# Reading a nanobody's interface with a DUF2093 protein

The target was a small DUF2093 domain-containing protein from Hyphomicrobiales. Its site had two parts: a helical stretch near the C-terminus, and a neighbouring patch of loops.

Target sequence: MNRHEDNFNGNKAELVYGDGEYHVVRRGSYVLCTVTGERILLEDLRYWHADRQEPYVDAAAALKRELELMASK

Starting nanobody: QVQLQESGGGLVMTGGSLRLSCAVSGRVSSIDVVAWFRQAPGKEREFVSGMTPSNGTTYSADSVKDRFTISRDKTKNTVYLQMNSLKPEDTAVYYCAALRVRWNNGASVIIEGDYWGQGTQVTVSS

Here is the predicted structure of the unmutated complex.
Amino acid sequence: MNRHEDNFNGNKAELVYGDGEYHVVRRGSYVLCTVTGERILLEDLRYWHADRQEPYVDAAAALKRELELMASK
Amino acid sequence: QVQLQESGGGLVMTGGSLRLSCAVSGRVSSIDVVAWFRQAPGKEREFVSGMTPSNGTTYSADSVKDRFTISRDKTKNTVYLQMNSLKPEDTAVYYCAALRVRWNNGASVIIEGDYWGQGTQVTVSS
């Protein structure tokens, strides 16, 4: 998807995360990492957790989130 | 089968330092993450710091990331936690854990197995 074709360049997207895929609910160019709060361009989004609907900026953020939740359980 | 043995705990004054060691033995090639957790009296166990030995990536809880450093001796299968600027709130039993993980469809991680040491006491006095 070409980001320049969105009517709302620089707007936050709304996604629904599935197992191995995601679907766009509201068009936009980025989402926010649950762990770091950093912006993640949709073209760079590779890590998320489907049941929690949480995107992550990188593999380290994803793993840190699991470690934190593992301790609390 | 993986066995973990922590050492290096003890009594230290506020502002002091300690280095904890976690010796990992057994089928160590199956371990993806080594992490430190701690449990203070009356509290739930919490994550402190961890690392992925294969690439050296480290992870730390926000409350300790400026004061604690995790490292590894590649030749000894030993992971260290250097704790500086210790505070009374750091008083806890510190546990080393070794984790096996799987990346689900490349997007998320699942903890598939965990092994724990017996713990080492750290006490920080005023």
């Amino acid at each position: 998807m070409n980001r320049h074709e969105d009517n709302f360049n620089g707007n936050k997207a709304e996604l629904v995360y599935g197992d191995g895929e995601y679907h766009v609910v509201r068009r936009g160019s980025y989402v926010l990492c649950t762990v770091t709060g950093e912006r993640i361009l949709l073209e760079d989004l590779r890590y998320w957790h489907a049941d929690r609907q949480e995107p992550y900026v990188d593999a380290a953020a994803a793993l840190k989130r699991e470690l934190e939740l593992m301790a609390s359980k | 089968q993986v066995q973990l043995q922590e050492s290096g705990g003890g009594l230290v004054m506020t502002g002091g330092s300690l280095r904890l060691s976690c010796a990992v033995s057994g089928r160590v090639s199956s371990i993806d993450v080594v992490a430190w957790f701690r449990q203070a009296p009356g509290k739930e166990r919490e994550f402190v710091s961890g690392m992925t030995p294969s690439n050296g990536t480290t992870y730390s809880a926000d409350s300790v990331k400026d004061r604690f450093t995790i490292s590894r001796d590649k030749t000894k299968n030993t992971v260290y936690l250097q704790m500086n600027s210790l505070k009374p709130e750091d008083t806890a039993v510190y546990y080393c854990a070794a984790l096996r993980v799987r990346w689900n469809n490349g997007a998320s991680v699942i903890i598939e197995g965990d092994y724990w040491g017996q713990g080492t006491q750290v006490t920080v006095s005023s």

We number each chain sequentially, without an antibody numbering scheme. The target's helical face ran from A59 to S72 and displayed L63, L67 and M70 among charged residues. Its loops contributed D19, G20, R46 through H49, and K73.

The structures were models, and every effect on binding was computed from them rather than measured. Each variant was built on, and compared with, the best design so far, which we will call the baseline. Changes always refer to the nanobody.

## 1. Y59E

We begin in CDR2 with Y59E, where the tyrosine lay against the target's A60, L63 and L67. Predicted binding was weaker than the baseline's. The glutamate formed a salt bridge with the target's K64 but gave up the tyrosine's contacts, and the binder's N105 lost hold of D19 and G20. A charge pair was apparently poor compensation for a ring covering nonpolar surface.

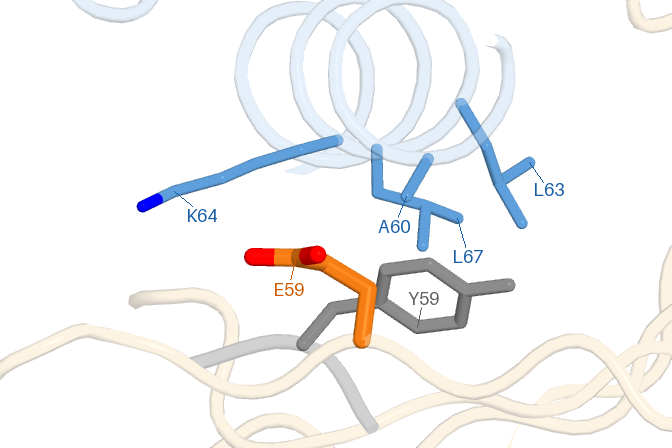
Y59E beside the target's A60, L63, K64 and L67, with the old side chain gray, the new one orange and target residues blue. Each close-up shows one of several predicted models, with close polar atoms joined by dashes; the text goes by what most predictions agree on, which may be fewer bonds.

## 2. S108T

In CDR3, S108T replaced a serine that touched the target's H49. This variant probably bound more strongly, according to the model, and it became the baseline. Threonine kept the H49 contact and added a hydrogen bond to the target's W48 backbone. Its branched side chain may have held the hydroxyl in a better orientation.

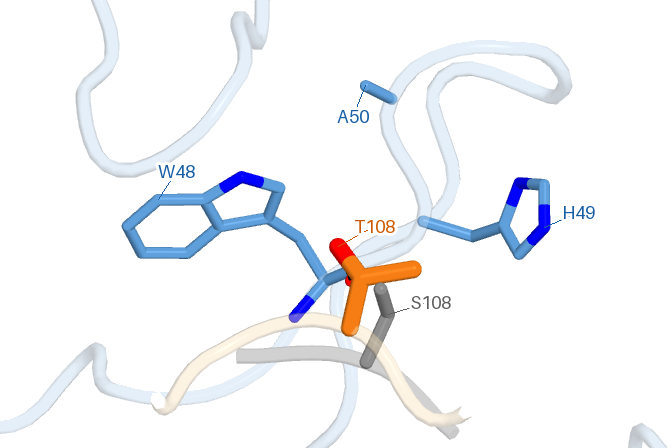
S108T with the target's W48, H49 and A50.

## 3. A107I

Next door, A107I replaced an alanine that touched the target's W48 and shared a backbone hydrogen bond with it. The predicted advantage went to the variant, which was carried forward. Isoleucine preserved those interactions and also reached the target's G20 and Y47. It likely filled space between the loops that a methyl group had left open.

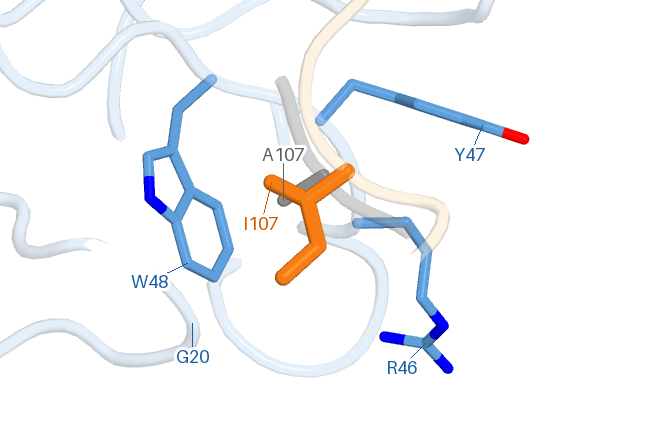
A107I among the target's G20, R46, Y47 and W48.

## 4. T57I

T57I altered a CDR2 threonine that only grazed the target's A60. The change left modelled binding about where it was, so the baseline stayed. Isoleucine made the same glancing contact, suggesting that extra hydrocarbon had little to bury here.

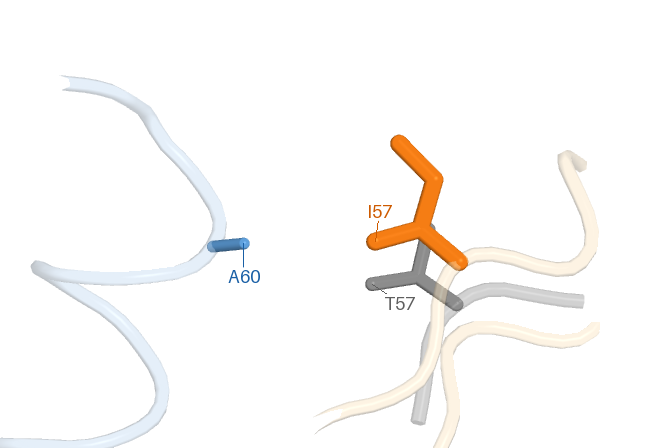
T57I near the target's A60.

## 5. I107V

I107V removed one carbon from the side chain nestled against the target's G20, Y47 and W48. The computed effect was a reduction in binding. Valine retained Y47, W48 and the backbone hydrogen bond, but fell short of G20. That reach was plausibly part of isoleucine's value.

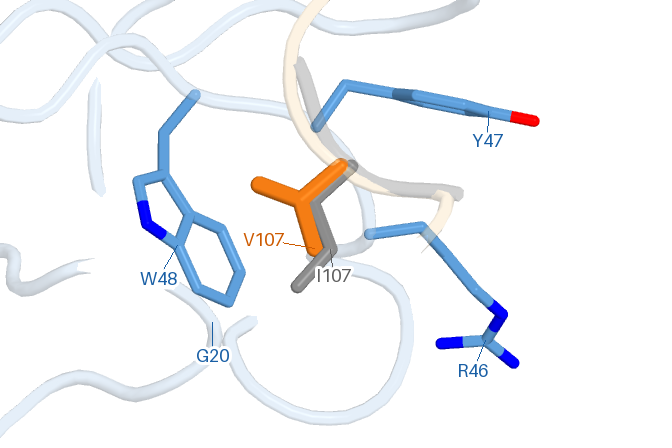
I107V with the target's G20, R46, Y47 and W48.

## 6. V109L

V109L enlarged a CDR3 valine resting on the target's A62, L63 and E66. Binding was predicted to be weaker than the baseline's. Leucine touched L63 and E66 but lost A62, while the binder's Y59 lost a contact it had been making with K64. The longer side chain may have fitted awkwardly against the helix.

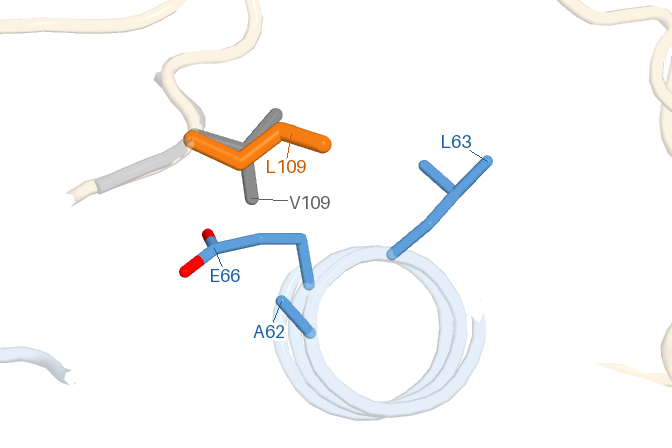
V109L against the target's A62, L63 and E66.

## 7. T52L

Back in CDR2, T52L replaced a threonine that just brushed the target's L63. The variant was expected to bind much less strongly. Leucine did settle against L63, but the binder's Y59 came away from K64 and L67. The added bulk seems to have won a local contact by disturbing a more useful neighbour.

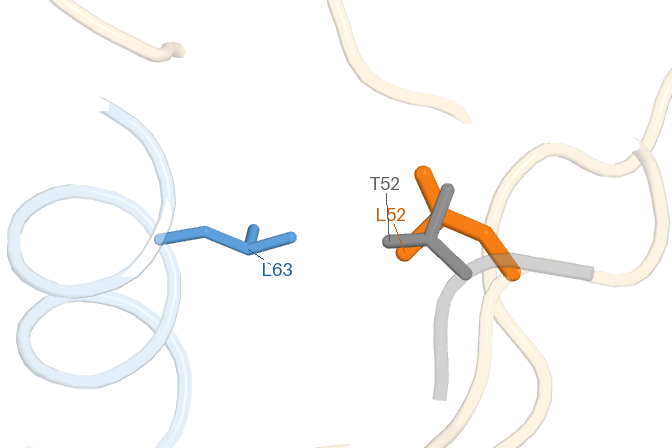
T52L beside the target's L63.

## 8. G106A

G106A added a methyl group to a CDR3 glycine at the fringe of the target's R46 and Y47. In predicted binding, the baseline had the advantage. The contacts remained just as faint and do not explain the loss. Perhaps the loop needed a backbone shape that glycine adopts more easily.

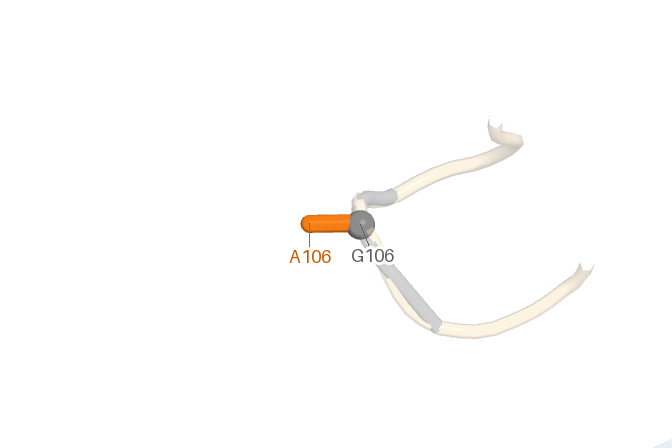
G106A, with no target residue close enough to be drawn.

## 9. D114Y

Near the end of CDR3, D114Y replaced an aspartate touching the target's M70. This left computed binding essentially unchanged, and it was not kept. Tyrosine reached both M70 and K73. Elsewhere, the binder's F37 and L99 gained L67, and its R45 hydrogen-bonded to the A71 backbone. Notice that a richer set of contacts need not mean a better prediction.

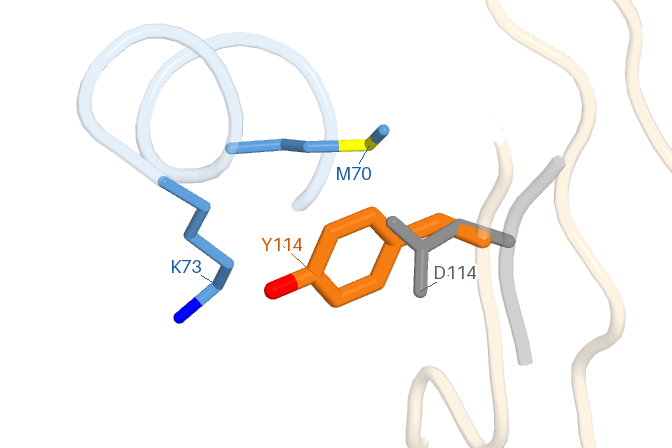
D114Y with the target's M70 and K73.

## 10. I107Y

I107Y put an aromatic ring where isoleucine met the target's G20, Y47 and W48. The predicted effect was a large reduction in binding. Tyrosine kept W48 and formed hydrogen bonds to D19 and the G20 backbone, but lost Y47. The binder's Y59 also lost K64. The recess probably suited a compact aliphatic group better than a long, rigid ring.

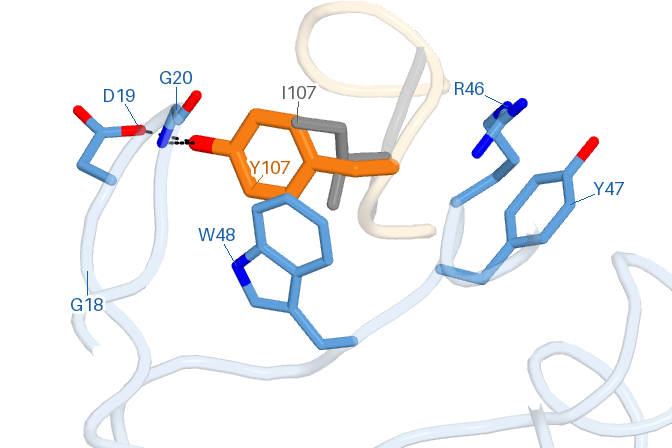
I107Y among the target's D19, G20, Y47 and W48.

## 11. T57D, V109A and G113E

This variant combined T57D in CDR2 with V109A and G113E in CDR3. T57 had skimmed the target's A60, V109 had rested on A62, L63 and E66, and G113 had no steady partner. Modelled binding was stronger than the baseline's, and all three changes were carried forward.

D57 sat more firmly against A60, A109 only brushed L63 and E66, and E113 still had no steady contact. Meanwhile, the binder's A35 and F37 gained L67, and its V101 gained L63. A smaller residue at 109 may have let the helix settle closer, although no change can be credited individually.

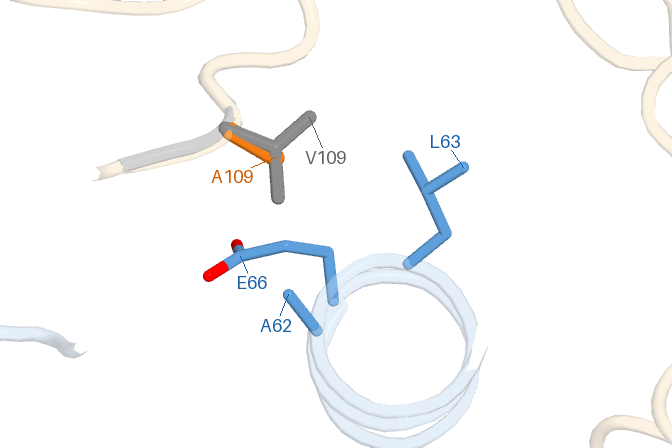
V109A with the target's A62, L63 and E66.

## 12. Y59W, G106P and D114Y

Here Y59W came with G106P and D114Y. The original tyrosine covered the target's A60, L63, K64 and L67, the glycine grazed R46 and Y47, and the aspartate touched M70. The model suggested that this variant bound far less strongly.

W59 lost A60, P106 met W48, and Y114 stayed on M70, while the binder's I107 lost G20. Since D114Y alone had been neutral, suspicion falls on the bulkier ring or on proline constraining the loop.

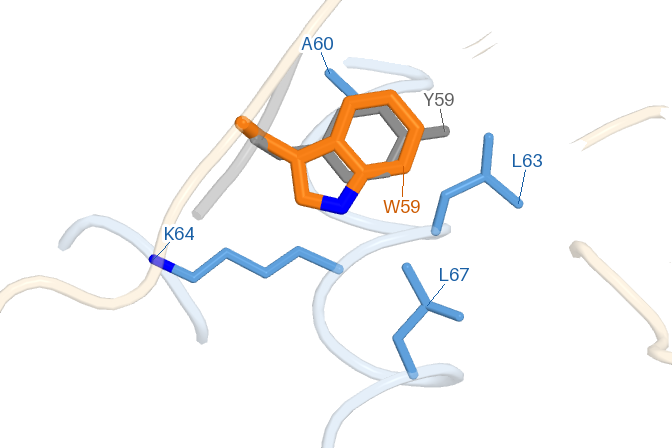
Y59W against the target's A60, L63, K64 and L67.

## 13. G106L, I107F and I111H

G106L, I107F and I111H all lay in CDR3. G106 had bordered the target's R46 and Y47, I107 had contacted G20, Y47 and W48, and I111 had leaned on E66 and M70. The prediction favored the baseline by a wide margin.

F107 kept only the backbone hydrogen bond to W48. L106 and H111 made glancing contacts, and the binder's Y59 lost L63. Poorer packing against both loops and helix is a likely explanation, though we cannot apportion it.

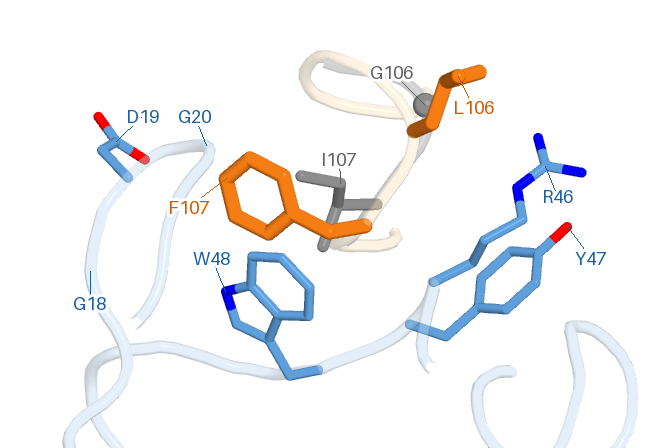
I107F and G106L near the target's D19, G20, Y47 and W48.

## 14. T108Y

T108Y replaced the threonine that touched the target's H49 and hydrogen-bonded to its W48 backbone. The change weakened predicted binding. Tyrosine retained H49 but lost the hydrogen bond, and the binder's A35 lost L67. Serine had also lacked that bond, so a precisely placed hydroxyl appears to matter here.

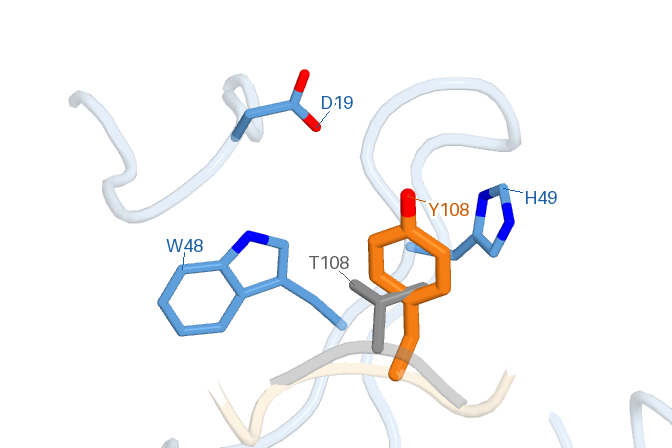
T108Y with the target's D19, W48 and H49.

## 15. Y59T, W103V and I111Y

This variant joined Y59T, W103V and I111Y. Y59 had covered the target's A60, L63, K64 and L67, the CDR3 residue W103 had spanned Y47, A59, A62 and L63, and I111 had met E66 and M70. The computed effect was a steep drop in binding.

The model could not place the nanobody reliably, so we have no new contacts to interpret. Removing two broad aromatic surfaces plausibly undermined the interface, but I111Y may also have contributed.

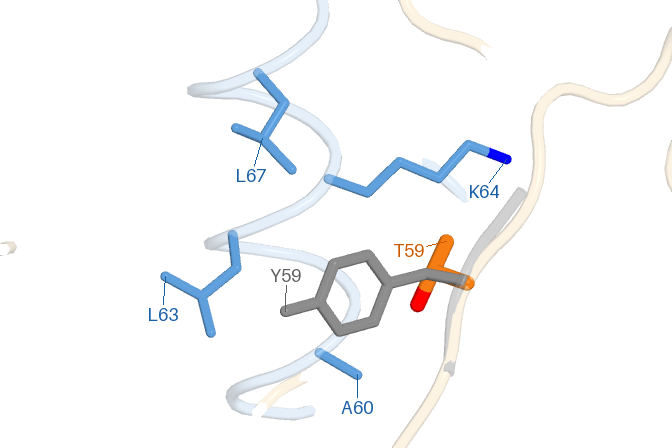
Y59T, with the variant laid onto the earlier design's pose, beside the target's A60, L63, K64 and L67.

## 16. L99F, V101Y and D114S

In CDR3, L99F, V101Y and D114S replaced residues touching the target's L67 and M70, its L63, and its M70, respectively. Binding was expected to be weaker than the baseline's.

Both rings kept their predecessors' partners, while S114 only skimmed M70. The binder's R45 gained hydrogen bonds to the A71 and K73 backbones, but its A35 and Y59 lost L67 and its W103 lost L63. The larger side chains may have crowded their neighbours off the helix.

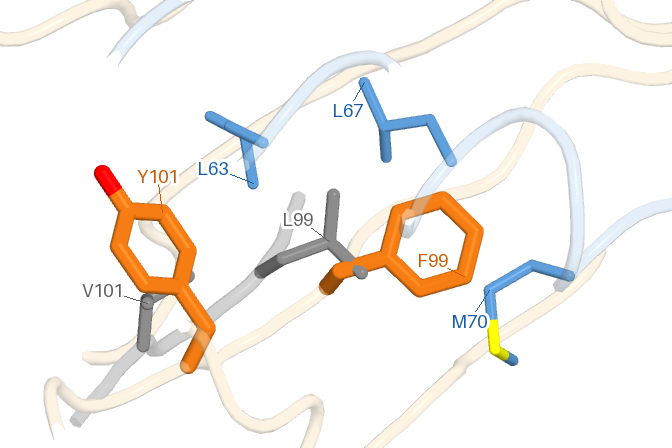
L99F and V101Y against the target's L63, L67 and M70.

## 17. D114E

D114E lengthened the acidic side chain beside the target's M70. Predicted binding was about the same, and the baseline stood. Glutamate kept the M70 contact. Together with D114Y, this suggests a fairly tolerant position.

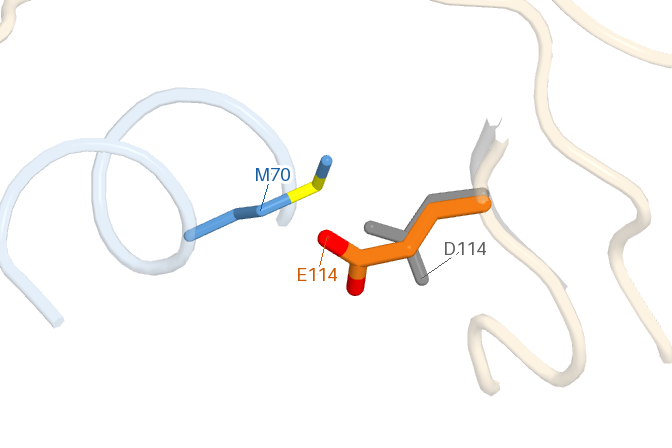
D114E beside the target's M70.

## 18. D57T, I107Q and I111R

D57T, I107Q and I111R replaced the aspartate on the target's A60, the isoleucine against G20, Y47 and W48, and the isoleucine on E66 and M70. In the model, this variant bound far less strongly.

T57 returned to a faint A60 contact. Q107 hydrogen-bonded to the G20 backbone but lost Y47, and R111 added a salt bridge and a hydrogen bond to E66. These polar gains may not have repaid the cost of stripping water from the new side chains, though the changes were not separated.

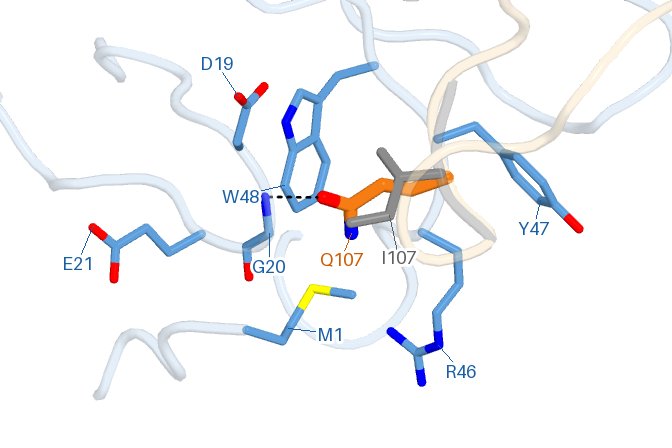
I107Q among the target's D19, G20, Y47 and W48.

## What this target wants

The best design was variant 11, carrying T57D, A107I, S108T, V109A and G113E. It was predicted to bind far better than the starting nanobody, with a confidently modelled interface.

Final sequence: QVQLQESGGGLVMTGGSLRLSCAVSGRVSSIDVVAWFRQAPGKEREFVSGMTPSNGDTYSADSVKDRFTISRDKTKNTVYLQMNSLKPEDTAVYYCAALRVRWNNGITAIIEEDYWGQGTQVTVSS

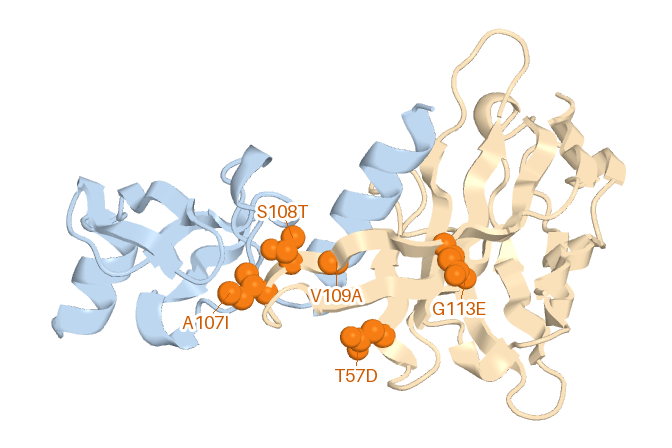
The final complex, with the target pale blue, the binder pale orange and the side chains that differ from the start as orange spheres.

The predictions favored close, largely nonpolar coverage of the target's L63, L67 and M70. The binder supplied it through aromatic F37, F47, Y59, W103 and W116, and aliphatic V33, A35, L99, V101 and I111, with D62 pairing with the target's K64. Several of these were never varied, or changed only in combination, so their individual importance is uncertain.

At the target's loops, the clearest predicted preferences were the binder's isoleucine at 107, reaching G20, Y47 and W48, and threonine at 108, hydrogen-bonding to the W48 backbone. Glycine was favored at 106, and position 114 was forgiving. D57, A109 and E113 were supported only as a group.

The predictions argued against added bulk at binder positions 52 and 109, rings at 107 and 108, and trading the packing of Y59 for a salt bridge. For this target, they favored side chains that fitted the available space while leaving their neighbours' contacts intact.